NusB is a bacterial transcription antitermination protein. The target here came from Alicyclobacillaceae, and its sequence may cover only one domain. The site spanned two helices, the loop between them and the C-terminal tail. All structures and binding outcomes were computed, not measured.

Target sequence: MLTRHEMRERALQALYQIDLGGASPQQAVVDVLAEDDNVQIRTVGYVQELVSGVSINLDVVDTVLKQALEGWQLDRVASVERNILRLAVYEIMVERDLDIATILDEAVRLAKDFSGNESGRFVNGVLAKVISIHPDREVLAQSVWKTITPEDDSEPGH

Starting minibinder, 73 residues: MKKKLSKKFVLYVPRLSGFIALAISNRPLTEEEIRAQYKEANEYYGDYFSEEDFVEVLEAIEERKDYVRYLFE

Predicted complex (target, then binder):
């Protein structure tokens, strides 16, 4: 059974493949879980929700990140860091049961694991700015499609 | 580091824009195992999967084995 951190690692890897490789979200999820044995609904469902959720809401997520990046263009952020930030912003918007501190800690941990300590400081700084600009996550949540409904409503709601 | 290639079997529910994966196995699933995985997935999602979705999965299995996908060959 994968830990929540390991499931986030898989979600990041899938987002990276989508961003650089153009894989579909569904195929990317299956691909990143391919090395894990006997993957059950708890694992595939969690990873699938994160990857699809970011992908469906990419425009909103990226808009929030651009506001926080003060003079930096999002497309010039390293791909690993960009996708860590996307995942964290999505979680801030939809994971109401998770403390913001927990979301930031996990994002920094991912950045350290994949890129190093300086990447962790960068990710932390950007996410702190996101929270400063958007102190009410309930307002942010109003703009988000959740994908927990199995019927594929690939059309976003207004 | 060289990536190991292996066959994987994906149980999924088809959707208009893709699919929803329910399980990933190292071996083909029997019909009994498919029923068990579908039940667990439905409990995980609550009211999300219908009986019509389940019938569609079984028909796809009988007709074309669309519930099975190889990830690495």
């Amino acid at each position: 059974m994968l830990t929540r951190h390991e499931m986030r690692e898989r979600a990041l890897q899938a987002l990276y493949q989508i961003d650089l490789g153009g894989a579909s979200p569904q195929q990317a999820v299956v691909d990143v879980l391919a090395e894990d044995d006997n993957v059950q609904i708890r694992t595939v469902g969690y990873v699938q929700e994160l990857v699809s959720g970011v992908s469906i809401n990419l425009d909103v997520v990226d808009t929030v990140l651009k506001q926080a990046l003060e003079g930096w263009q999002l497309d010039r952020v390293a791909s690993v860091e960009r996708n860590i930030l996307r995942l964290a912003v999505y979680e801030i918007m939809v994971e109401r049961d998770l403390d913001i501190a927990t979301i930031l800690d996990e994002a920094v941990r991912l950045a350290k694991d994949f890129s190093g300590n300086e990447s962790g400081r960068f990710v932390n700084g950007v996410l702190a700015k996101v929270i400063s600009i958007h102190p009410d996550r309930e307002v942010l949540a109003q703009s988000v499609w959740k994908t927990i409904t199995p019927e594929d409503d690939s059309e976003p709601g207004h | 580091m060289k990536k190991k290639l292996s066959k994987k079997f994906v149980l999924y529910v088809p959707r208009l824009s893709g699919f929803i994966a329910l399980a990933i196995s190292n071996r083909p699933l029997t019909e009994e195992e498919i029923r068990a995985q579908y039940k667990e997935a439905n409990e995980y999602y609550g009211d999300y999967f219908s009986e019509e979705d389940f019938v569609e999965v079984l028909e796809a299995i009988e007709e074309r084995k669309d519930y099975v996908r190889y990830l690495f060959e």

Each round edited the reference, the best binder so far, and was compared with it.

## Round 1

We tried Arg15Pro, Ile24Val, Phe49Ala and Leu71Met; binding dropped sharply, per model. No reliable pose emerged. Binder Ile24 had rested against target Leu33 and Val39, with a backbone hydrogen bond to Val39. The shorter valine may have loosened this fit, though the other edits could also have contributed.

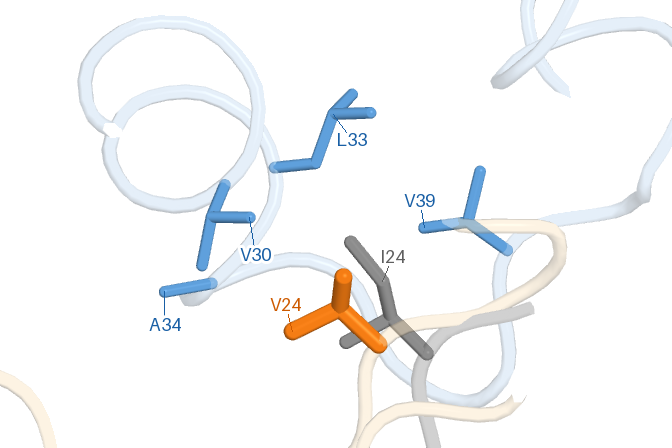
Ile24Val near target Val30, Leu33, Ala34 and Val39, with the old side chain gray, the new one orange and target residues blue. Throughout, dashed lines are the polar contacts of just the one model drawn; only those that persist from model to model count as bonds in the text.

## Round 2

The takeaway for Arg15Tyr and Ile24Ser: predicted binding deteriorated greatly. The complex could not be modelled with confidence. Binder Arg15 had only grazed target Asp152, so the likelier cause was a small, polar serine facing hydrophobic target Leu33 and Val39.

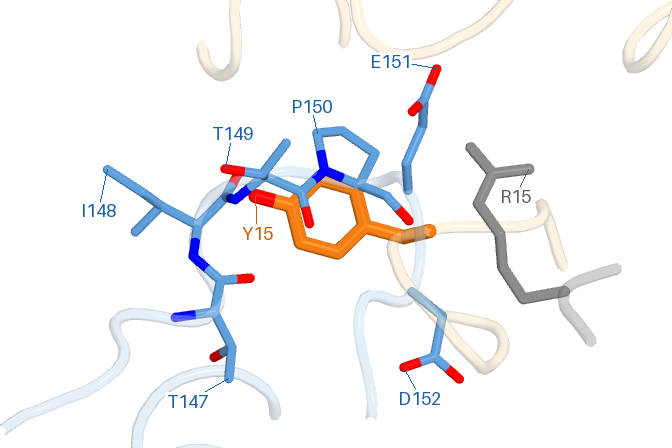
Arg15Tyr, laid onto the earlier design's pose, near target Glu151 and Asp152.

## Round 3

Lys8Asp and Tyr44Gln yielded a binder predicted to grip far less firmly than the reference. Its placement was uncertain. Binder Lys8 had formed a salt bridge with target Asp37, which aspartate would be expected to repel. Glutamine also lacked the broad ring that binder Tyr44 had laid across target Ile41, Arg42 and Gly45.

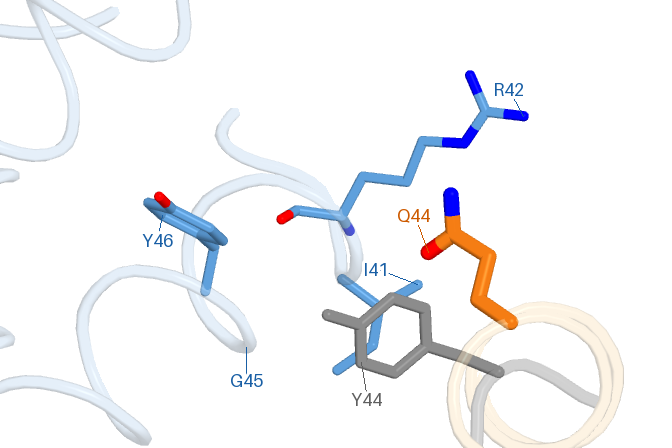
Tyr44Gln, laid onto the earlier design's pose, near target Ile41, Arg42 and Gly45.

## Round 4

We tried Gly18Asp, Phe19Tyr, Glu40Asn and Tyr44Gly; modelled binding fell steeply. No convincing complex formed. Glycine removed the ring at binder position 44 entirely, while tyrosine added a hydroxyl where binder Phe19 had met target Gln26 and Val30. Either could have cost packing.

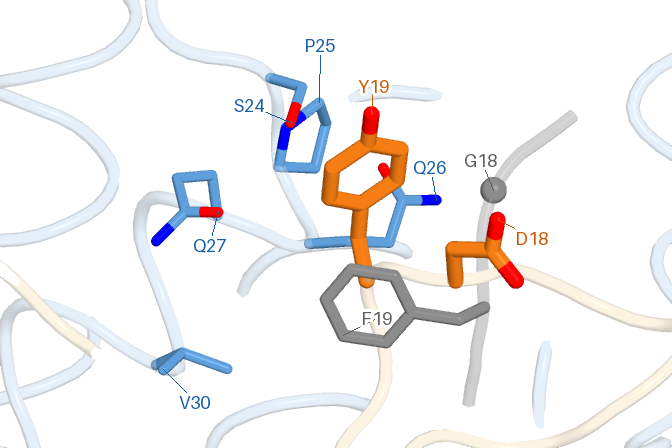
Phe19Tyr and Gly18Asp, laid onto the earlier design's pose, near target Gln26 and Val30.

## Round 5

The takeaway for Phe19Tyr, Leu22Ile, Glu40Phe and Phe49Tyr: computed binding worsened greatly. The binder found no dependable position. Of the replaced residues, only Phe19 had made substantial target contact, and the contacts did not reveal which edit mattered.

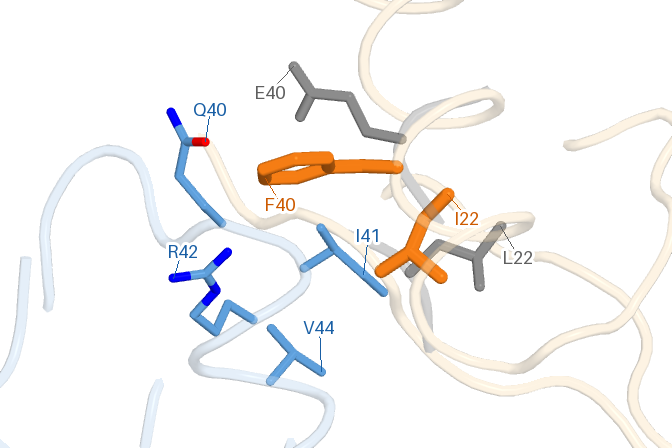
Leu22Ile and Glu40Phe near target Gln40, Ile41 and Val44.

## Round 6

Ala21Ile and Leu71Asp yielded a binder predicted to grip more firmly, and it became the reference. Binder Ala21 had offered only a backbone hydrogen bond to target Gln48. Isoleucine kept that bond and added packing against target Val29, Val44 and Gln48, probably filling hydrophobic space that alanine had left empty.

The gain came despite losses. Binder Asp71 gave up leucine's contacts with target Val30 and Ala34, and binder Phe19 no longer reached target Val30.

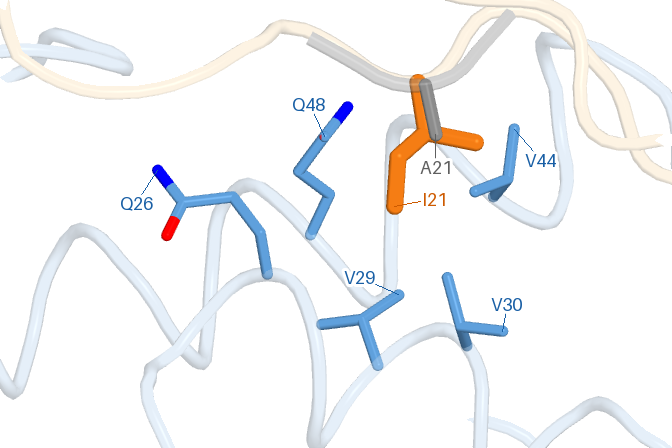
Ala21Ile near target Val29, Val44 and Gln48.

## Round 7

We tried Leu16Val and Ala23Asp; binding dropped, per model. Binder Val16 lost leucine's faint contact with target Glu151. Binder Asp23 brushed only target Val39, where alanine had also brushed Gln40 and Val44. A charge beside these valines may have been costly, even though binder Ile24 gained contact with target Val30.

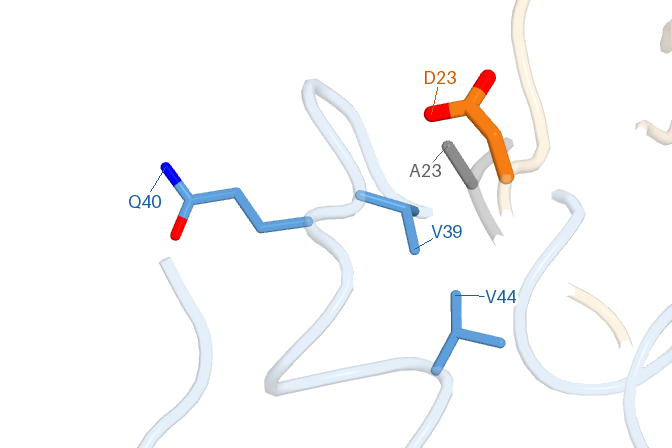
Ala23Asp near target Val39, Gln40 and Val44.

## Round 8

The takeaway for Glu40Arg and Tyr44Phe: predicted binding deteriorated sharply. No pose could be trusted. Both original residues had leaned on target Ile41. Phenylalanine preserved the ring, so the missing hydroxyl, the charge reversal near target Arg42, or both may have been responsible.

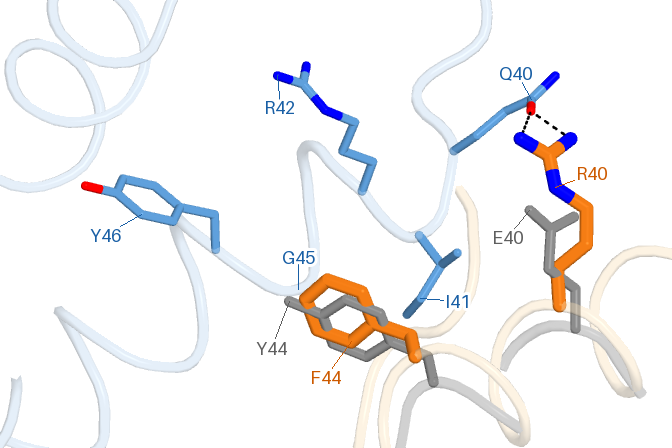
Tyr44Phe and Glu40Arg near target Gln40, Ile41 and Arg42.

## Round 9

Leu22Val and Ala23Val yielded a binder expected to hold far less firmly. Its pose was unresolved. Binder Leu22 had made a backbone hydrogen bond with target Ile41, which valine could in principle also make. A shorter side chain there, or added bulk beside it, may have disturbed the strand's fit.

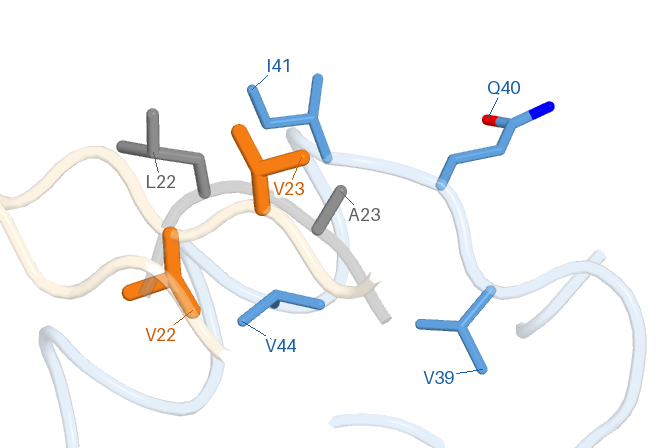
Leu22Val and Ala23Val near target Val39, Ile41 and Val44.

## Round 10

We tried Val10Glu, Ala23Val, Gln37Asp and Tyr45Arg; modelled binding plunged. No credible arrangement appeared. Binder Val10 had sat against target Val30, while binder Tyr45 had touched target Ile41 and Ile148 and hydrogen-bonded to Gln48. Charged replacements probably suited these largely hydrophobic surroundings poorly.

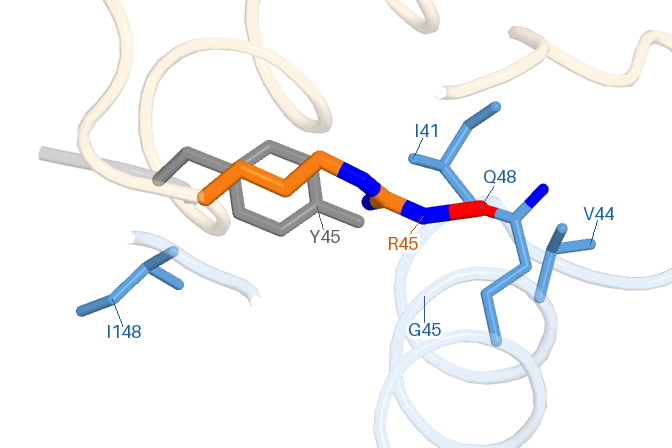
Tyr45Arg near target Ile41, Gln48 and Ile148.

## Round 11

The takeaway for Leu22Asn and Glu40Lys: computed binding weakened greatly. The model could not settle on a complex. Both edits bordered target Ile41. Asparagine made a hydrophobic strand position polar and lysine reversed a charge, and their effects could not be separated.

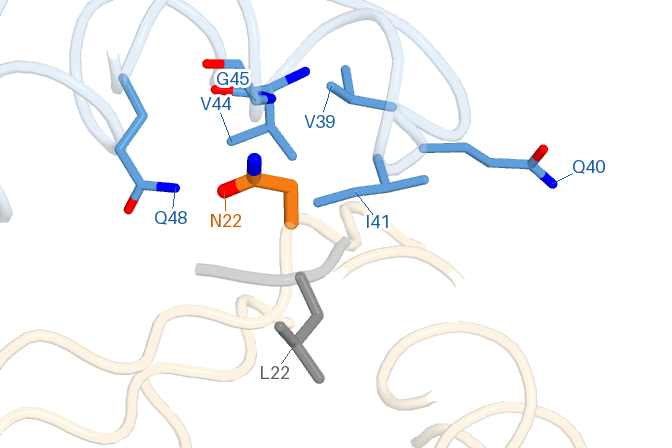
Leu22Asn, laid onto the earlier design's pose, near target Ile41 and Val44.

## Round 12

Lys8Met, Ile20Gln, Asn26Leu and Lys65Leu yielded a binder predicted to grip far more weakly. Docking was inconclusive. Methionine could not reproduce lysine's hydrogen bond to the backbone of target Ala34, and glutamine was a polar substitute for binder Ile20, which had lain against target Ile148. Either may have hurt.

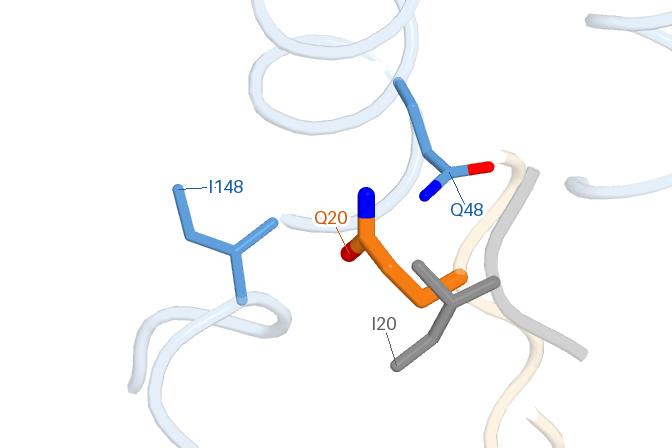
Ile20Gln near target Gln48 and Ile148.

## Round 13

We tried Phe19Pro and Ala41Leu; binding fell heavily, per model. No reliable pose remained. Binder Phe19 had contacted target Gln26, and binder Ala41 had nestled against target Ile41. Leucine may have been too large for that space, though proline also constrained the binder's loop.

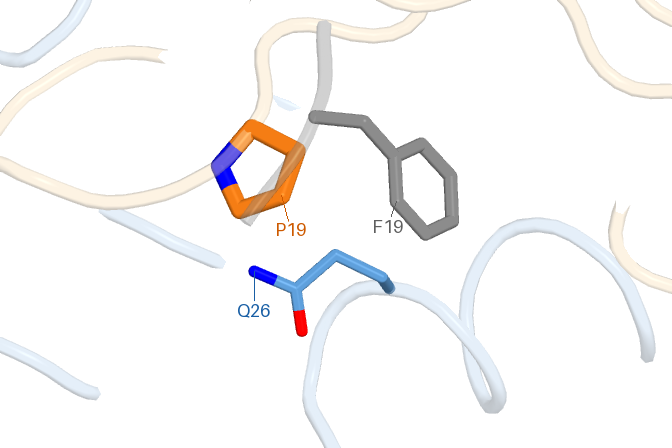
Phe19Pro near target Gln26.

## Round 14

The takeaway for Ile20Asp and Ile24Ala: predicted binding deteriorated greatly. The binder could not be placed with confidence. The two isoleucines had met target Ile148 and Leu33, respectively. Every substitution at binder position 24 had now accompanied a large loss, suggesting a need for hydrophobic bulk, although none was tested alone.

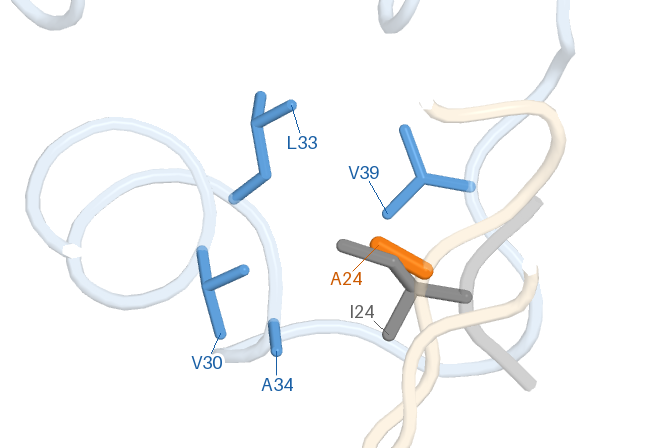
Ile24Ala near target Val30, Leu33 and Val39.

## Round 15

Phe19Pro, Leu22Ile, Ser25Thr and Gln37Glu yielded a binder predicted to hold more firmly, and all four edits carried forward. Binder Ile22 kept the backbone hydrogen bond with target Ile41 and added packing against it, a plausible source of the gain. Binder Pro19 still touched target Gln26, while Thr25 and Glu37, like their predecessors, only skimmed target Asn38 and Gln40.

Leu22Ile and Phe19Pro had each appeared in a losing combination, so neither was harmful in every context. This pointed toward Ala41Leu as the problem in round 13.

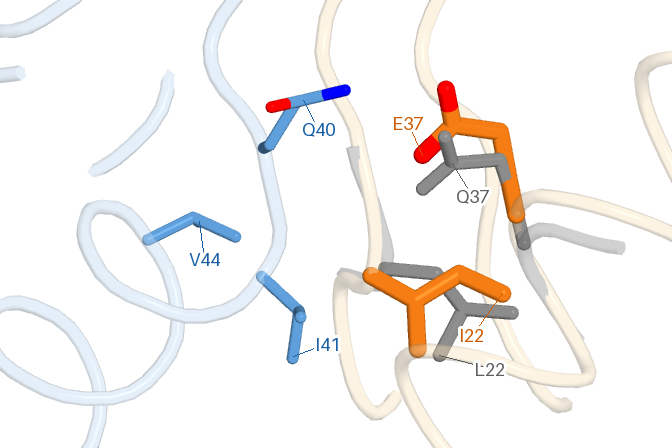
Leu22Ile and Gln37Glu near target Gln40, Ile41 and Val44.

## Round 16

We tried Ile20Met and Ala41Gly; modelled binding dropped steeply. The pose became uncertain. Binder Ile20 had by now only grazed target Gln48. Glycine removed the methyl group facing target Ile41 and may have destabilized the binder's helix. Together with round 13, this suggested that alanine was about the right size.

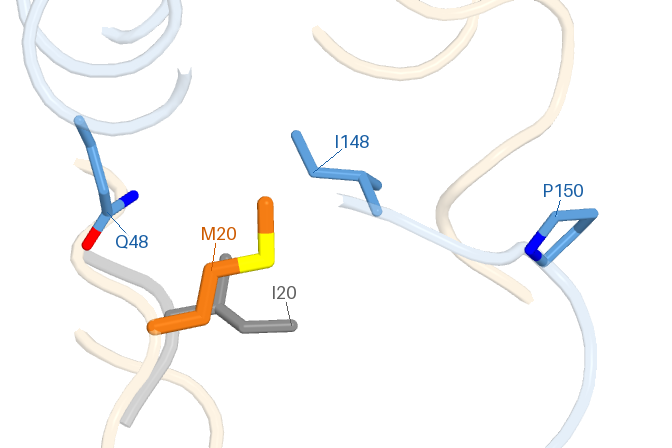
Ile20Met near target Gln48, Ile148 and Pro150.

## Round 17

The takeaway for Ile21Leu, Glu40Ala, Ile61Val and Asp66Asn: predicted binding improved, making this the reference. Binder Leu21 traded contact with target Gln26 for the more hydrophobic Val30, keeping Val29, Val44 and Gln48. Binder Ala40 only brushed target Ile41, and Val61 and Asn66 made no lasting target contact.

Elsewhere, binder Arg15 and Ser17 engaged target Asp153, and binder Tyr45 gained a hydrogen bond to target Gln48, while binder Tyr44 lost touch with target Arg42. Leucine's fit and the tail contacts may both have helped.

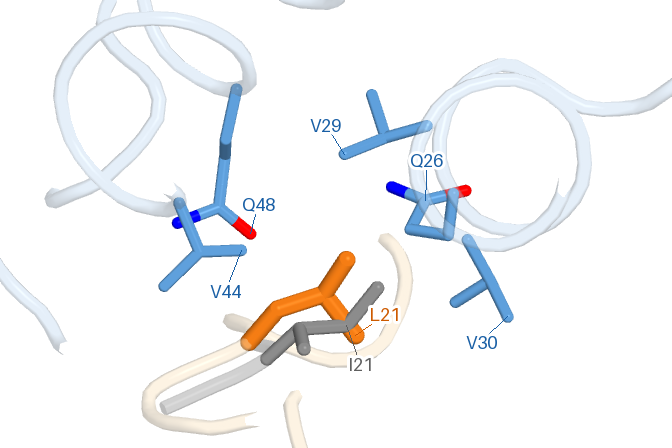
Ile21Leu near target Gln26, Val29, Val30, Val44 and Gln48.

## Round 18

Leu21Ser, Ala41Leu, Tyr45Phe and Phe72Leu yielded a binder expected to grip far less firmly. No convincing complex emerged. Serine could hardly cover the target valines that binder Leu21 had met, and phenylalanine lacked tyrosine's hydroxyl for bonding to target Gln48. Ala41Leu again risked crowding, and Phe72Leu removed a ring from target Ala34 and Glu35.

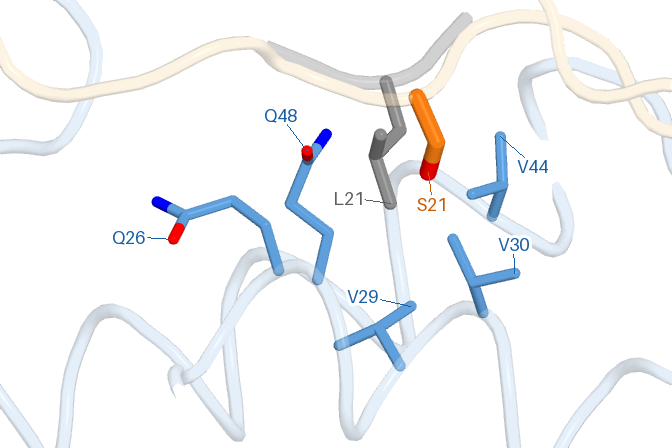
Leu21Ser, laid onto the earlier design's pose, near target Val29, Val30, Val44 and Gln48.

## Round 19

We tried Lys8Arg, Arg15Lys, Glu52Leu and Glu73Asp; binding dropped, per model. Binder Arg8 kept the hydrogen bond to target Ala34's backbone, but lost packing there and the bond to target Asp36. Binder Lys15 let go of target Asp153 and Ser154, and binder Leu52 of target His158. Hydrogen bonds from binder Ser17 and Tyr48 to the tail also vanished, suggesting that a looser hold on the tail contributed.

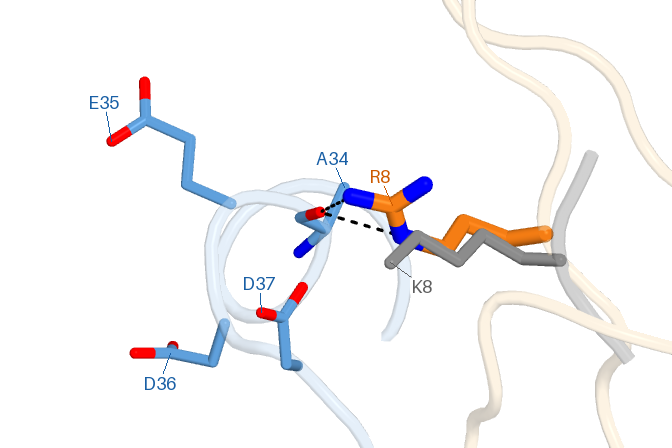
Lys8Arg near target Ala34, Asp36 and Asp37.

## Overall result

The round 17 design was the best, with a confidently modelled interface and predicted binding far better than the start's. It carried Phe19Pro, Ala21Leu, Leu22Ile, Ser25Thr, Gln37Glu, Glu40Ala, Ile61Val, Asp66Asn and Leu71Asp.

Final sequence: MKKKLSKKFVLYVPRLSGPILIAITNRPLTEEEIRAEYKAANEYYGDYFSEEDFVEVLEAVEERKNYVRYDFE

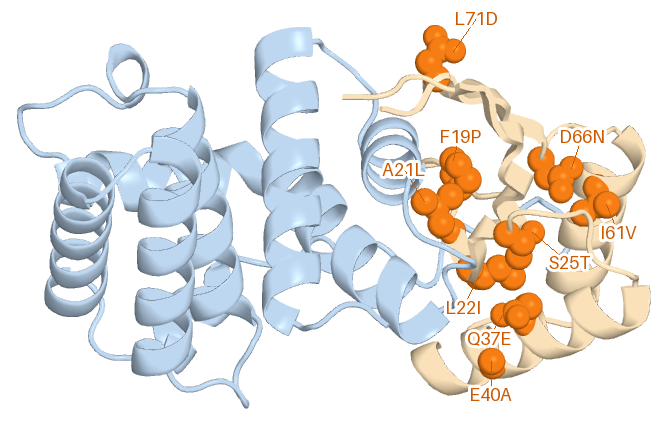
The final complex, with the target pale blue, the binder pale orange and side chains that differ from the start as orange spheres.

## What the target wants

No edit was tested alone, so these preferences are inferences. The predictions favored a binder strand hydrogen-bonded to the backbone of target Val39 and Ile41, with sizeable hydrophobic side chains: Leu21 against target Val29, Val30 and Val44, Ile22 against target Ile41, and Ile24 against target Val30 and Leu33.

On the binder's helix, they favored small Ala41 and aromatic Tyr44 against target Ile41, with Tyr45 bonding to target Gln48. Around the edges, binder Lys8 bonded to the target's loop backbone, Val10, Tyr70 and Phe72 covered the target surface around Val30 and Ala34, and Arg15, Leu16, Ser17, Tyr48 and Glu52 held the tail.

The predictions argued against small or polar side chains at binder positions 21, 22 and 24, added bulk or charge at 23, resizing Ala41, and replacing Lys8, Ile20, Tyr44 or Tyr45.